Nanobody mutations against a Halorussus DUF7718 family protein

An arginine stands between two tyrosines on a strand near the N terminus of the target, a DUF7718 family protein from Halorussus. A 124-residue nanobody is modelled along this strand. All structures and binding effects here are computed estimates that only experiments could confirm.

Target: MPTFNYRYGVGSYRAKEYQIGVRAEPEVYDRESFAVVLFYTRSNGEYVEVAKIDDSEHEEGTVHFDRYYRADGANRKDFDVDVDSLFEAEDLVKDNWRRYARLYEENHEGQD

Starting binder: DVQLVESGGGLVQPGGSLRLSCAYSGSTGNINSVDWYRQAPGKERELVAGIFRRLGSPADSTNYADSVKGRFTISRDSAKNTVYLQMNSLKPEDTAVYYCNAFSVEGRDFYDYWGQGTQVTVSS

Predicted structure:
Amino acid sequence: MPTFNYRYGVGSYRAKEYQIGVRAEPEVYDRESFAVVLFYTRSNGEYVEVAKIDDSEHEEGTVHFDRYYRADGANRKDFDVDVDSLFEAEDLVKDNWRRYARLYEENHEGQD
Amino acid sequence: DVQLVESGGGLVQPGGSLRLSCAYSGSTGNINSVDWYRQAPGKERELVAGIFRRLGSPADSTNYADSVKGRFTISRDSAKNTVYLQMNSLKPEDTAVYYCNAFSVEGRDFYDYWGQGTQVTVSS
């Protein structure tokens, strides 16, 4: 499991407990980058990322959205999000977590 | 180390109210978020409500399961190191063992703490 500055539960979907984790690096109050991650943990302790907004620097832009809930999401970075801050990224994921969970299950069903 | 103790459970009639408490002690200055979960016999554990502090925010944020919105209220008294779950308009389907769950940070290490639970029974 990656390190987070904080995390919290957002709900249950099909017997999985979904959580949001927030990371700021290098420090909470003097951060150069952030990540907002929607995830769950399997019963065996395995950590599963479903969606992530990350502002790590790339040539196309800084803020990107890793849509792991898509079938090809592990190999794709999207720069189509328009978020100005960590709180906006967090709210976006929080407001859509159930849709992301549903799509993840539809595209990855039976992989538990 | 952090210890969590739930209290306030009991037997109540439908439509009644209870207030659960989650008191945390030990190295509590690092507690950022506390969630309430519940588990009924034969069912999966589910989130009920959570209270957390966003980075740099002057106030706590809250989150609720759809099934309890409008009926349950989570709150925190930081001076008492206690999180409350006010449960109103209780229904038989709210019957479960209720657990509090807290996350703490020590340096770069994150720790997950659970209480032992308190039984809530809603029955005619």

Numbering runs sequentially along each chain, without an antibody scheme. The binder's Ser33 and Asp35 hydrogen-bond to the backbone of target Arg7 and Gly9. Its CDR2 meets Tyr6, Tyr8 and a neighbouring helix, while CDR3 covers Arg7 and the N-terminal residues. Each variant is compared with the reference, the best design so far, initially the starting binder.

If you put glutamate in place of Ser33 in CDR1, predicted binding goes down. The serine hydrogen-bonds to the backbone of target Arg7, and the variant has no reliable placement. A longer, charged side chain probably fits poorly so close to the strand.

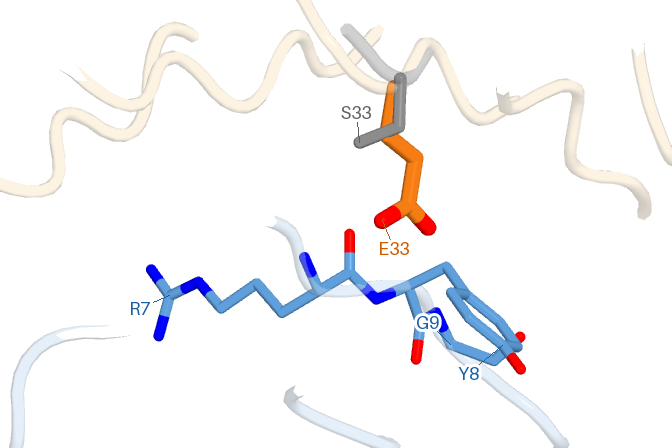
Glutamate in place of Ser33, overlaid on the reference pose near target Arg7, Tyr8 and Gly9, with the old side chain gray, the new one orange and target residues blue. Each close-up shows one of several predicted models, with close polar atoms joined by dashes; the text counts only contacts that most of the models share.

With serine in place of Arg53 in CDR2 and glycine in place of Glu106 in CDR3, binding is presumably reduced. Arg53 only grazes target Tyr6 and Glu106 has no lasting contact, yet the modelled complex becomes uncertain. The contacts do not explain this loss.

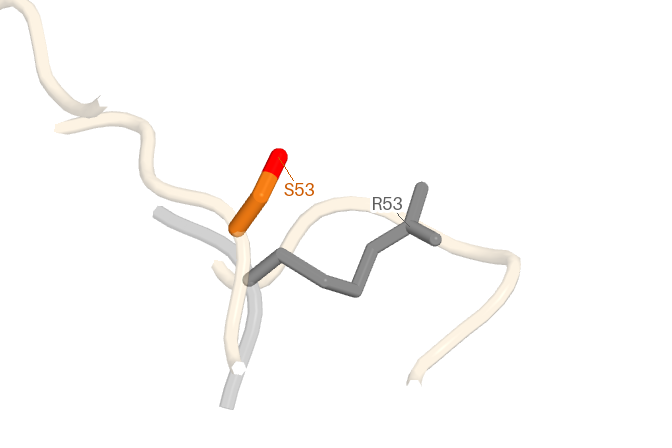
Serine in place of Arg53, with no target residue close enough to draw.

The computed binding call for phenylalanine in place of Leu55 in CDR2, with serine in place of Phe110 in CDR3, is no real change. The new ring keeps leucine's contacts with target Tyr6 and Leu86 and adds Asn5, Ala24 and Phe87. Ser110 gives up the old packing against Thr3, Phe4 and Asn5. The effects may cancel, or both may be small, and the reference stays.

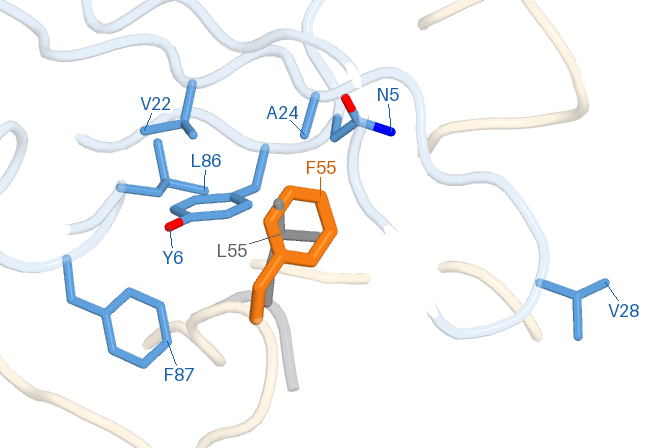
Phenylalanine in place of Leu55, among target Asn5, Tyr6, Ala24, Leu86 and Phe87.

Threonine in place of both Val105 and Asp109 in CDR3 is predicted to be about neutral for binding. Thr105 brushes target Phe4 and Asn5 just as the similarly shaped valine does, and position 109 makes no persistent contact either way. Neither mutation is kept.

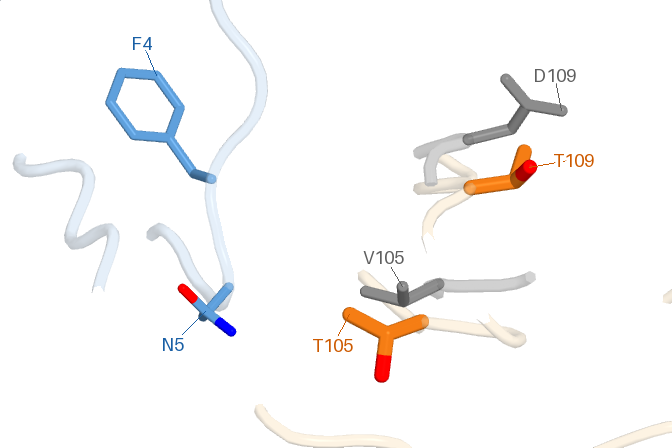
Threonine in place of Val105 and Asp109, with target Phe4 and Asn5.

Given glutamate in place of Phe52 in CDR2, the binder is expected to bind less readily. The phenylalanine lies against target Tyr8, and without it no dependable arrangement emerges. A carboxylate is likely a poor substitute for ring-to-ring packing.

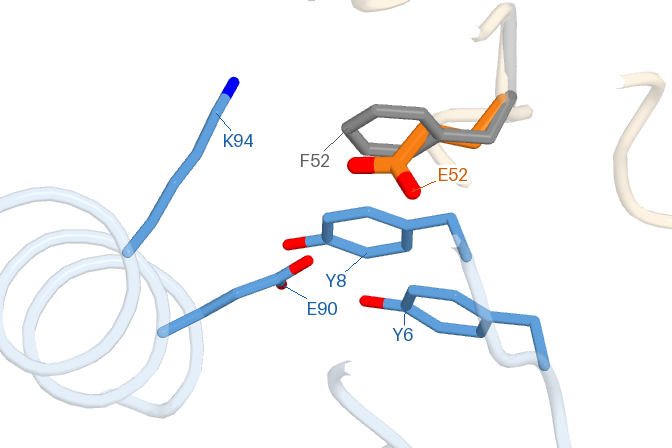
Glutamate in place of Phe52, overlaid on the reference pose near target Tyr6, Tyr8, Glu90 and Lys94.

It seems from the modelling that alanine in place of Val105, with tyrosine in place of Phe110, is inconsequential for binding. Alanine loses the faint contact with target Phe4 and Asn5, and the ring at 110 moves from Thr3, Phe4 and Asn5 to Met1 and Arg7. This part of CDR3 appears tolerant, and the reference is unchanged.

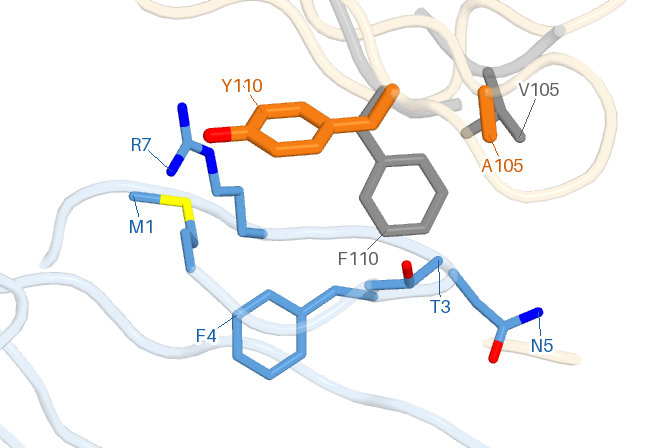
Alanine in place of Val105 and tyrosine in place of Phe110, with target Met1, Thr3, Phe4, Asn5 and Arg7.

If you put alanine in place of Phe52, computed binding goes down. The ring that meets target Tyr8 is gone, and the binder's position is again unresolved. Since alanine adds no charge, the two substitutions together suggest that the large hydrophobic side chain itself matters.

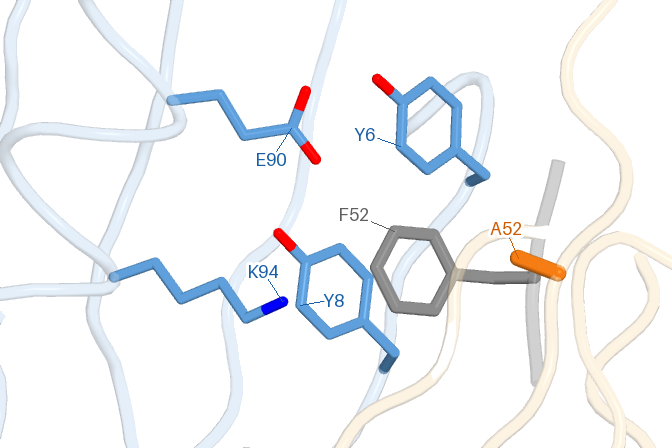
Alanine in place of Phe52, overlaid on the reference pose near target Tyr6, Tyr8, Glu90 and Lys94.

With serine in place of Arg53 and arginine in place of Ser57, both in CDR2, predicted binding is reduced. The original residues only skim target Tyr6 and Phe87, respectively, and the variant cannot be placed with confidence. Both variants lacking Arg53 lose ground, so it may support the loop's shape, but it is never mutated alone.

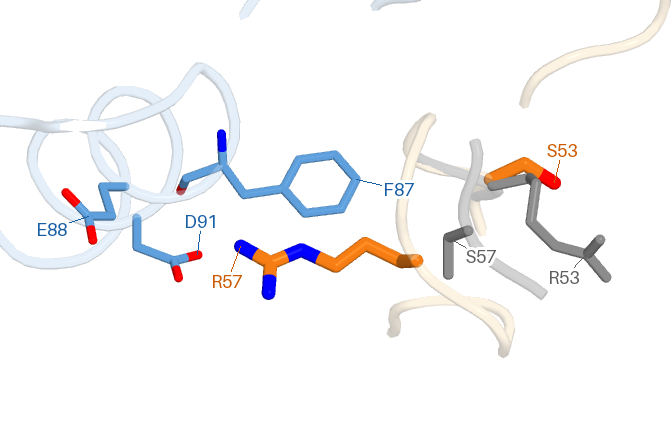
Arginine in place of Ser57 and serine in place of Arg53, overlaid on the reference pose near target Phe87, Glu88 and Asp91.

The modelled binding call for threonine in place of Leu55, with alanine in place of Ser57, is a loss. Leucine rests against target Tyr6 and Leu86, Ser57 just reaches Phe87, and the variant yields no trustworthy complex. Threonine may give up that packing without a useful replacement, though the alanine could also contribute.

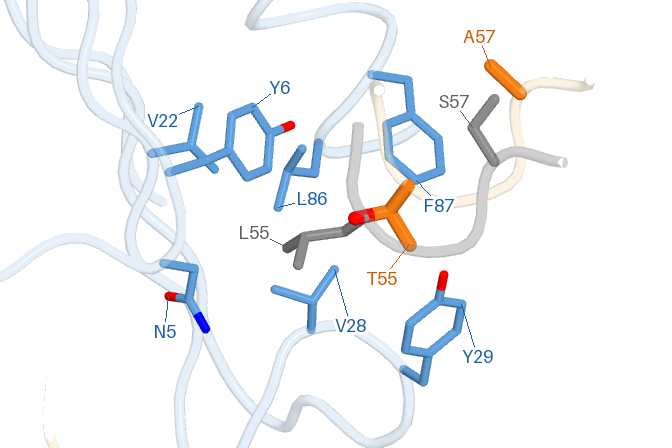
Threonine in place of Leu55 and alanine in place of Ser57, near target Asn5, Tyr6, Leu86 and Phe87.

Leucine in place of Phe103 in CDR3, with isoleucine in place of Phe110, is computed to be roughly neutral for binding. The binder shifts, however. Position 103 leaves target Arg7 for Arg99, Arg102 and the target's own Leu103, while position 110 leaves the N-terminal residues for Tyr69, Arg99 and Tyr100. These contacts describe a different pose with no clear advantage, and the reference stands.

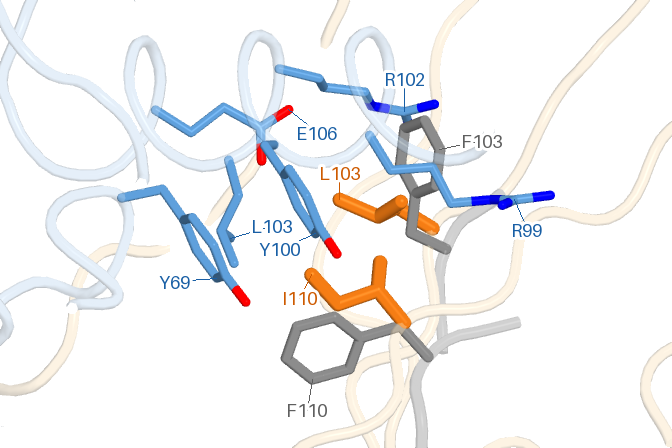
Leucine in place of Phe103 and isoleucine in place of Phe110, with the old binder overlaid on the new pose near target Tyr69, Arg99, Tyr100, Arg102 and Leu103.

Carrying aspartate in place of Phe103 and arginine in place of Phe110, the binder is predicted to bind less readily. The rings that cover target Arg7 and Thr3 to Asn5 both become charged groups, and no settled pose results. Arg110 might be repelled by Arg7, or Asp103 might be costly to bury; the pair cannot distinguish these possibilities.

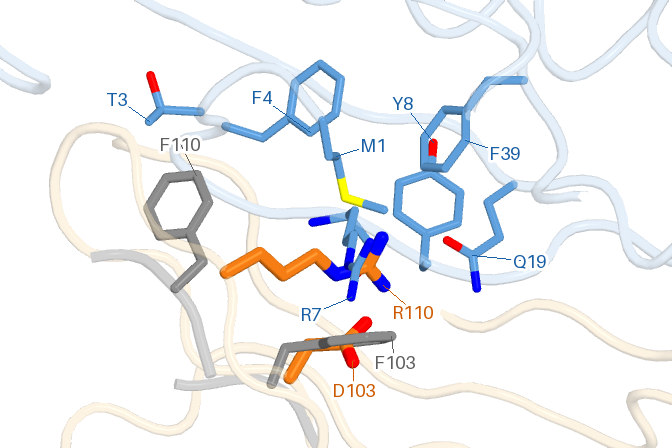
Aspartate in place of Phe103 and arginine in place of Phe110, overlaid on the reference pose near target Phe4, Arg7, Tyr8 and Gln19.

It seems that glutamate in place of both Leu55 and Phe103 is unfavorable to predicted binding. Hydrophobic residues that meet target Tyr6, Leu86 and Arg7 become acidic, leaving the complex poorly defined. Either could be responsible, but neither variant with an acid at 103 benefits, despite the nearby Arg7.

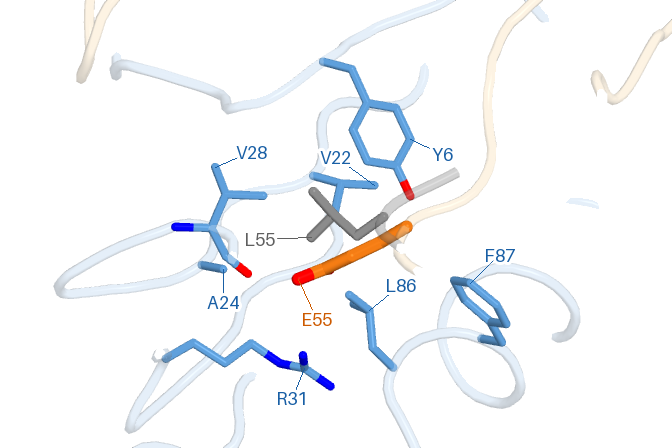
Glutamate in place of Leu55, overlaid on the reference pose near target Tyr6, Val28, Leu86 and Phe87.

If you put phenylalanine in place of Leu55 and tryptophan in place of Arg108 in CDR3, expected binding goes down. Leu55 sits against target Tyr6 and Leu86, Arg108 has only glancing contact with Thr3, and the variant's placement is doubtful. Phe55 is tolerated alongside Ser110, so suspicion falls on the bulky tryptophan or on this combination.

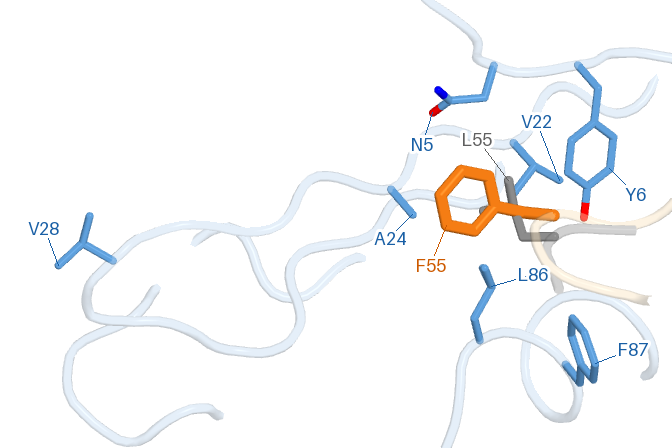
Phenylalanine in place of Leu55, near target Asn5, Tyr6, Leu86 and Phe87.

With serine in place of Phe103 and glycine in place of Glu106, computed binding is enhanced. Ser103 meets target Arg7 only lightly, and the binder's Phe110 now lies against that arginine. Position 106 stays out of regular contact. A small, uncharged residue at 103 may leave room for Arg7, while glycine may relax the loop, so the credit belongs to the pair. Both mutations enter the reference.

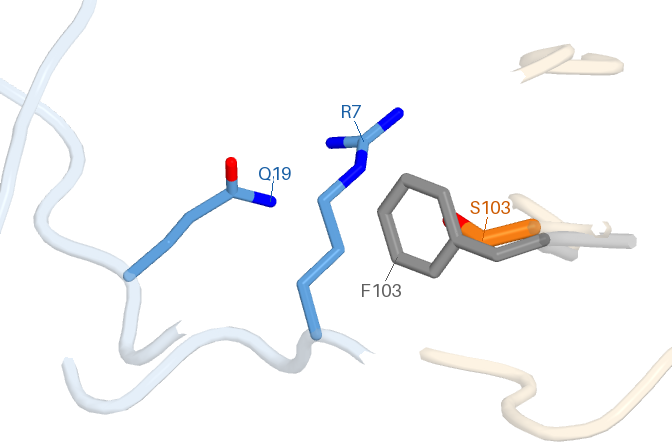
Serine in place of Phe103, beside target Arg7 and Gln19.

The predicted binding call for aspartate in place of Leu55, with serine in place of Asp112 in CDR3, is a large gain. Asp55 trades leucine's contact with target Leu86 for a hydrogen bond to Asn5 and contact with Val28, although it approaches the like-charged Glu27. Ser112 gives up the salt bridge to Arg7 and has no consistent contact.

Elsewhere, the binder's Arg54 leaves target Phe87 to lie against Tyr6 and hydrogen-bond to it. Binder Asn32 gains a hydrogen bond to the Arg7 backbone, and binder Glu44 loses contact with Ala15. The gain plausibly reflects CDR1 and CDR2 settling onto the strand. The short aspartate may suit Asn5 better than threonine or glutamate does, but those come with different partner mutations and an earlier reference. Neither mutation is isolated, and both are carried forward.

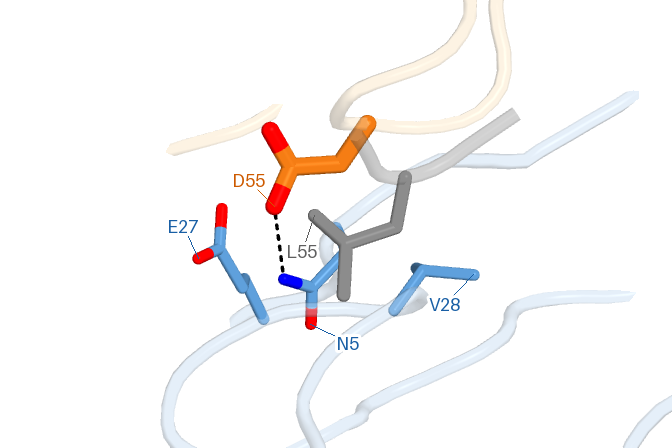
Aspartate in place of Leu55, with the old binder overlaid on the new pose near target Asn5, Glu27 and Val28.

Aspartate in place of Phe110 is predicted to be favorable for binding. In the reference the ring contacts target Met1, Phe4, Arg7 and Thr41, whereas aspartate only brushes Met1, Thr3, Phe4 and Arg7. Binder Ser112 gains a hydrogen bond to Arg7. Removing the ring may let that serine approach, and a negative charge may suit the arginine's surroundings, although no salt bridge appears. The mutation is kept.

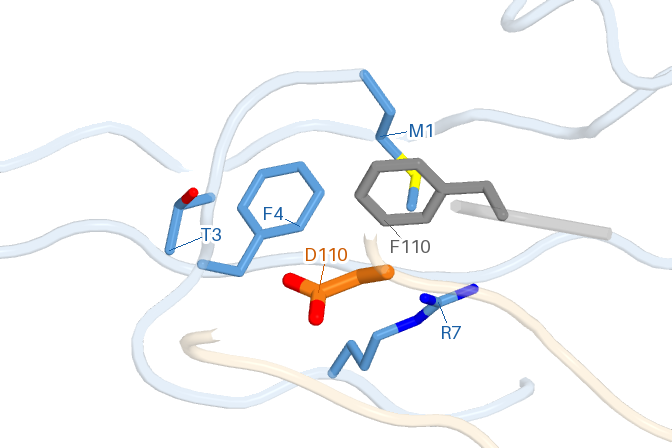
Aspartate in place of Phe110, with the old binder overlaid on the new pose near target Met1, Thr3, Phe4 and Arg7.

This variant is the best overall, carrying Asp55, Ser103, Gly106, Asp110 and Ser112. Its predicted binding is far better than that of the starting binder, and its interface is modelled with confidence.

Final binder: DVQLVESGGGLVQPGGSLRLSCAYSGSTGNINSVDWYRQAPGKERELVAGIFRRDGSPADSTNYADSVKGRFTISRDSAKNTVYLQMNSLKPEDTAVYYCNASSVGGRDDYSYWGQGTQVTVSS

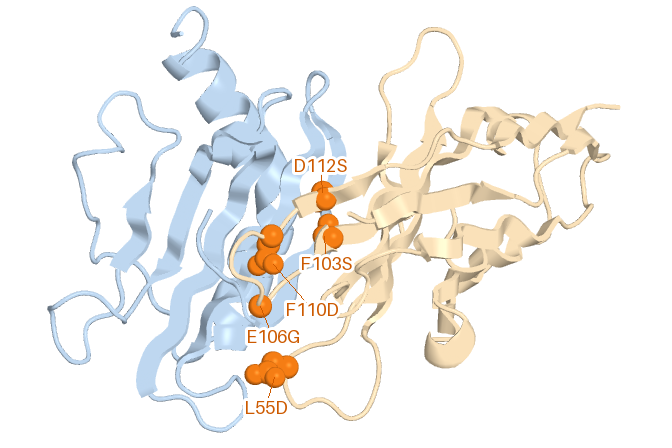
The whole final complex, with the target pale blue, the binder pale orange and side chains that differ from the start as orange spheres.

The predictions favor a binder that follows the target strand from Asn5 to Ser12. Binder Asn32, Ser33 and Asp35 hydrogen-bond to its backbone, and position 33 appears to need a small polar residue. Phe52 supplies a ring against target Tyr6 and Tyr8. Arg54 links Tyr6 with a salt bridge to Glu90, and Asp55, introduced together with Ser112, reaches Asn5. Framework residues extend the interface, with Leu47 against target Val10 and Gly11, and Tyr37 and Trp114 against Glu17.

Around target Arg7, the predictions favor small polar CDR3 side chains over the original rings. In the final model, Ser103 contacts Arg7 and hydrogen-bonds to Gln19, Ser112 hydrogen-bonds to Arg7, Asp110 sits nearby, and Val105 lies against Phe4, Tyr6 and Arg7. The clearest things to avoid are glutamate at 33 and loss of the ring at 52. Removing Arg53, or introducing an acid at 103, tryptophan at 108 or arginine at 110, also warrants caution, though that evidence comes only from paired mutations.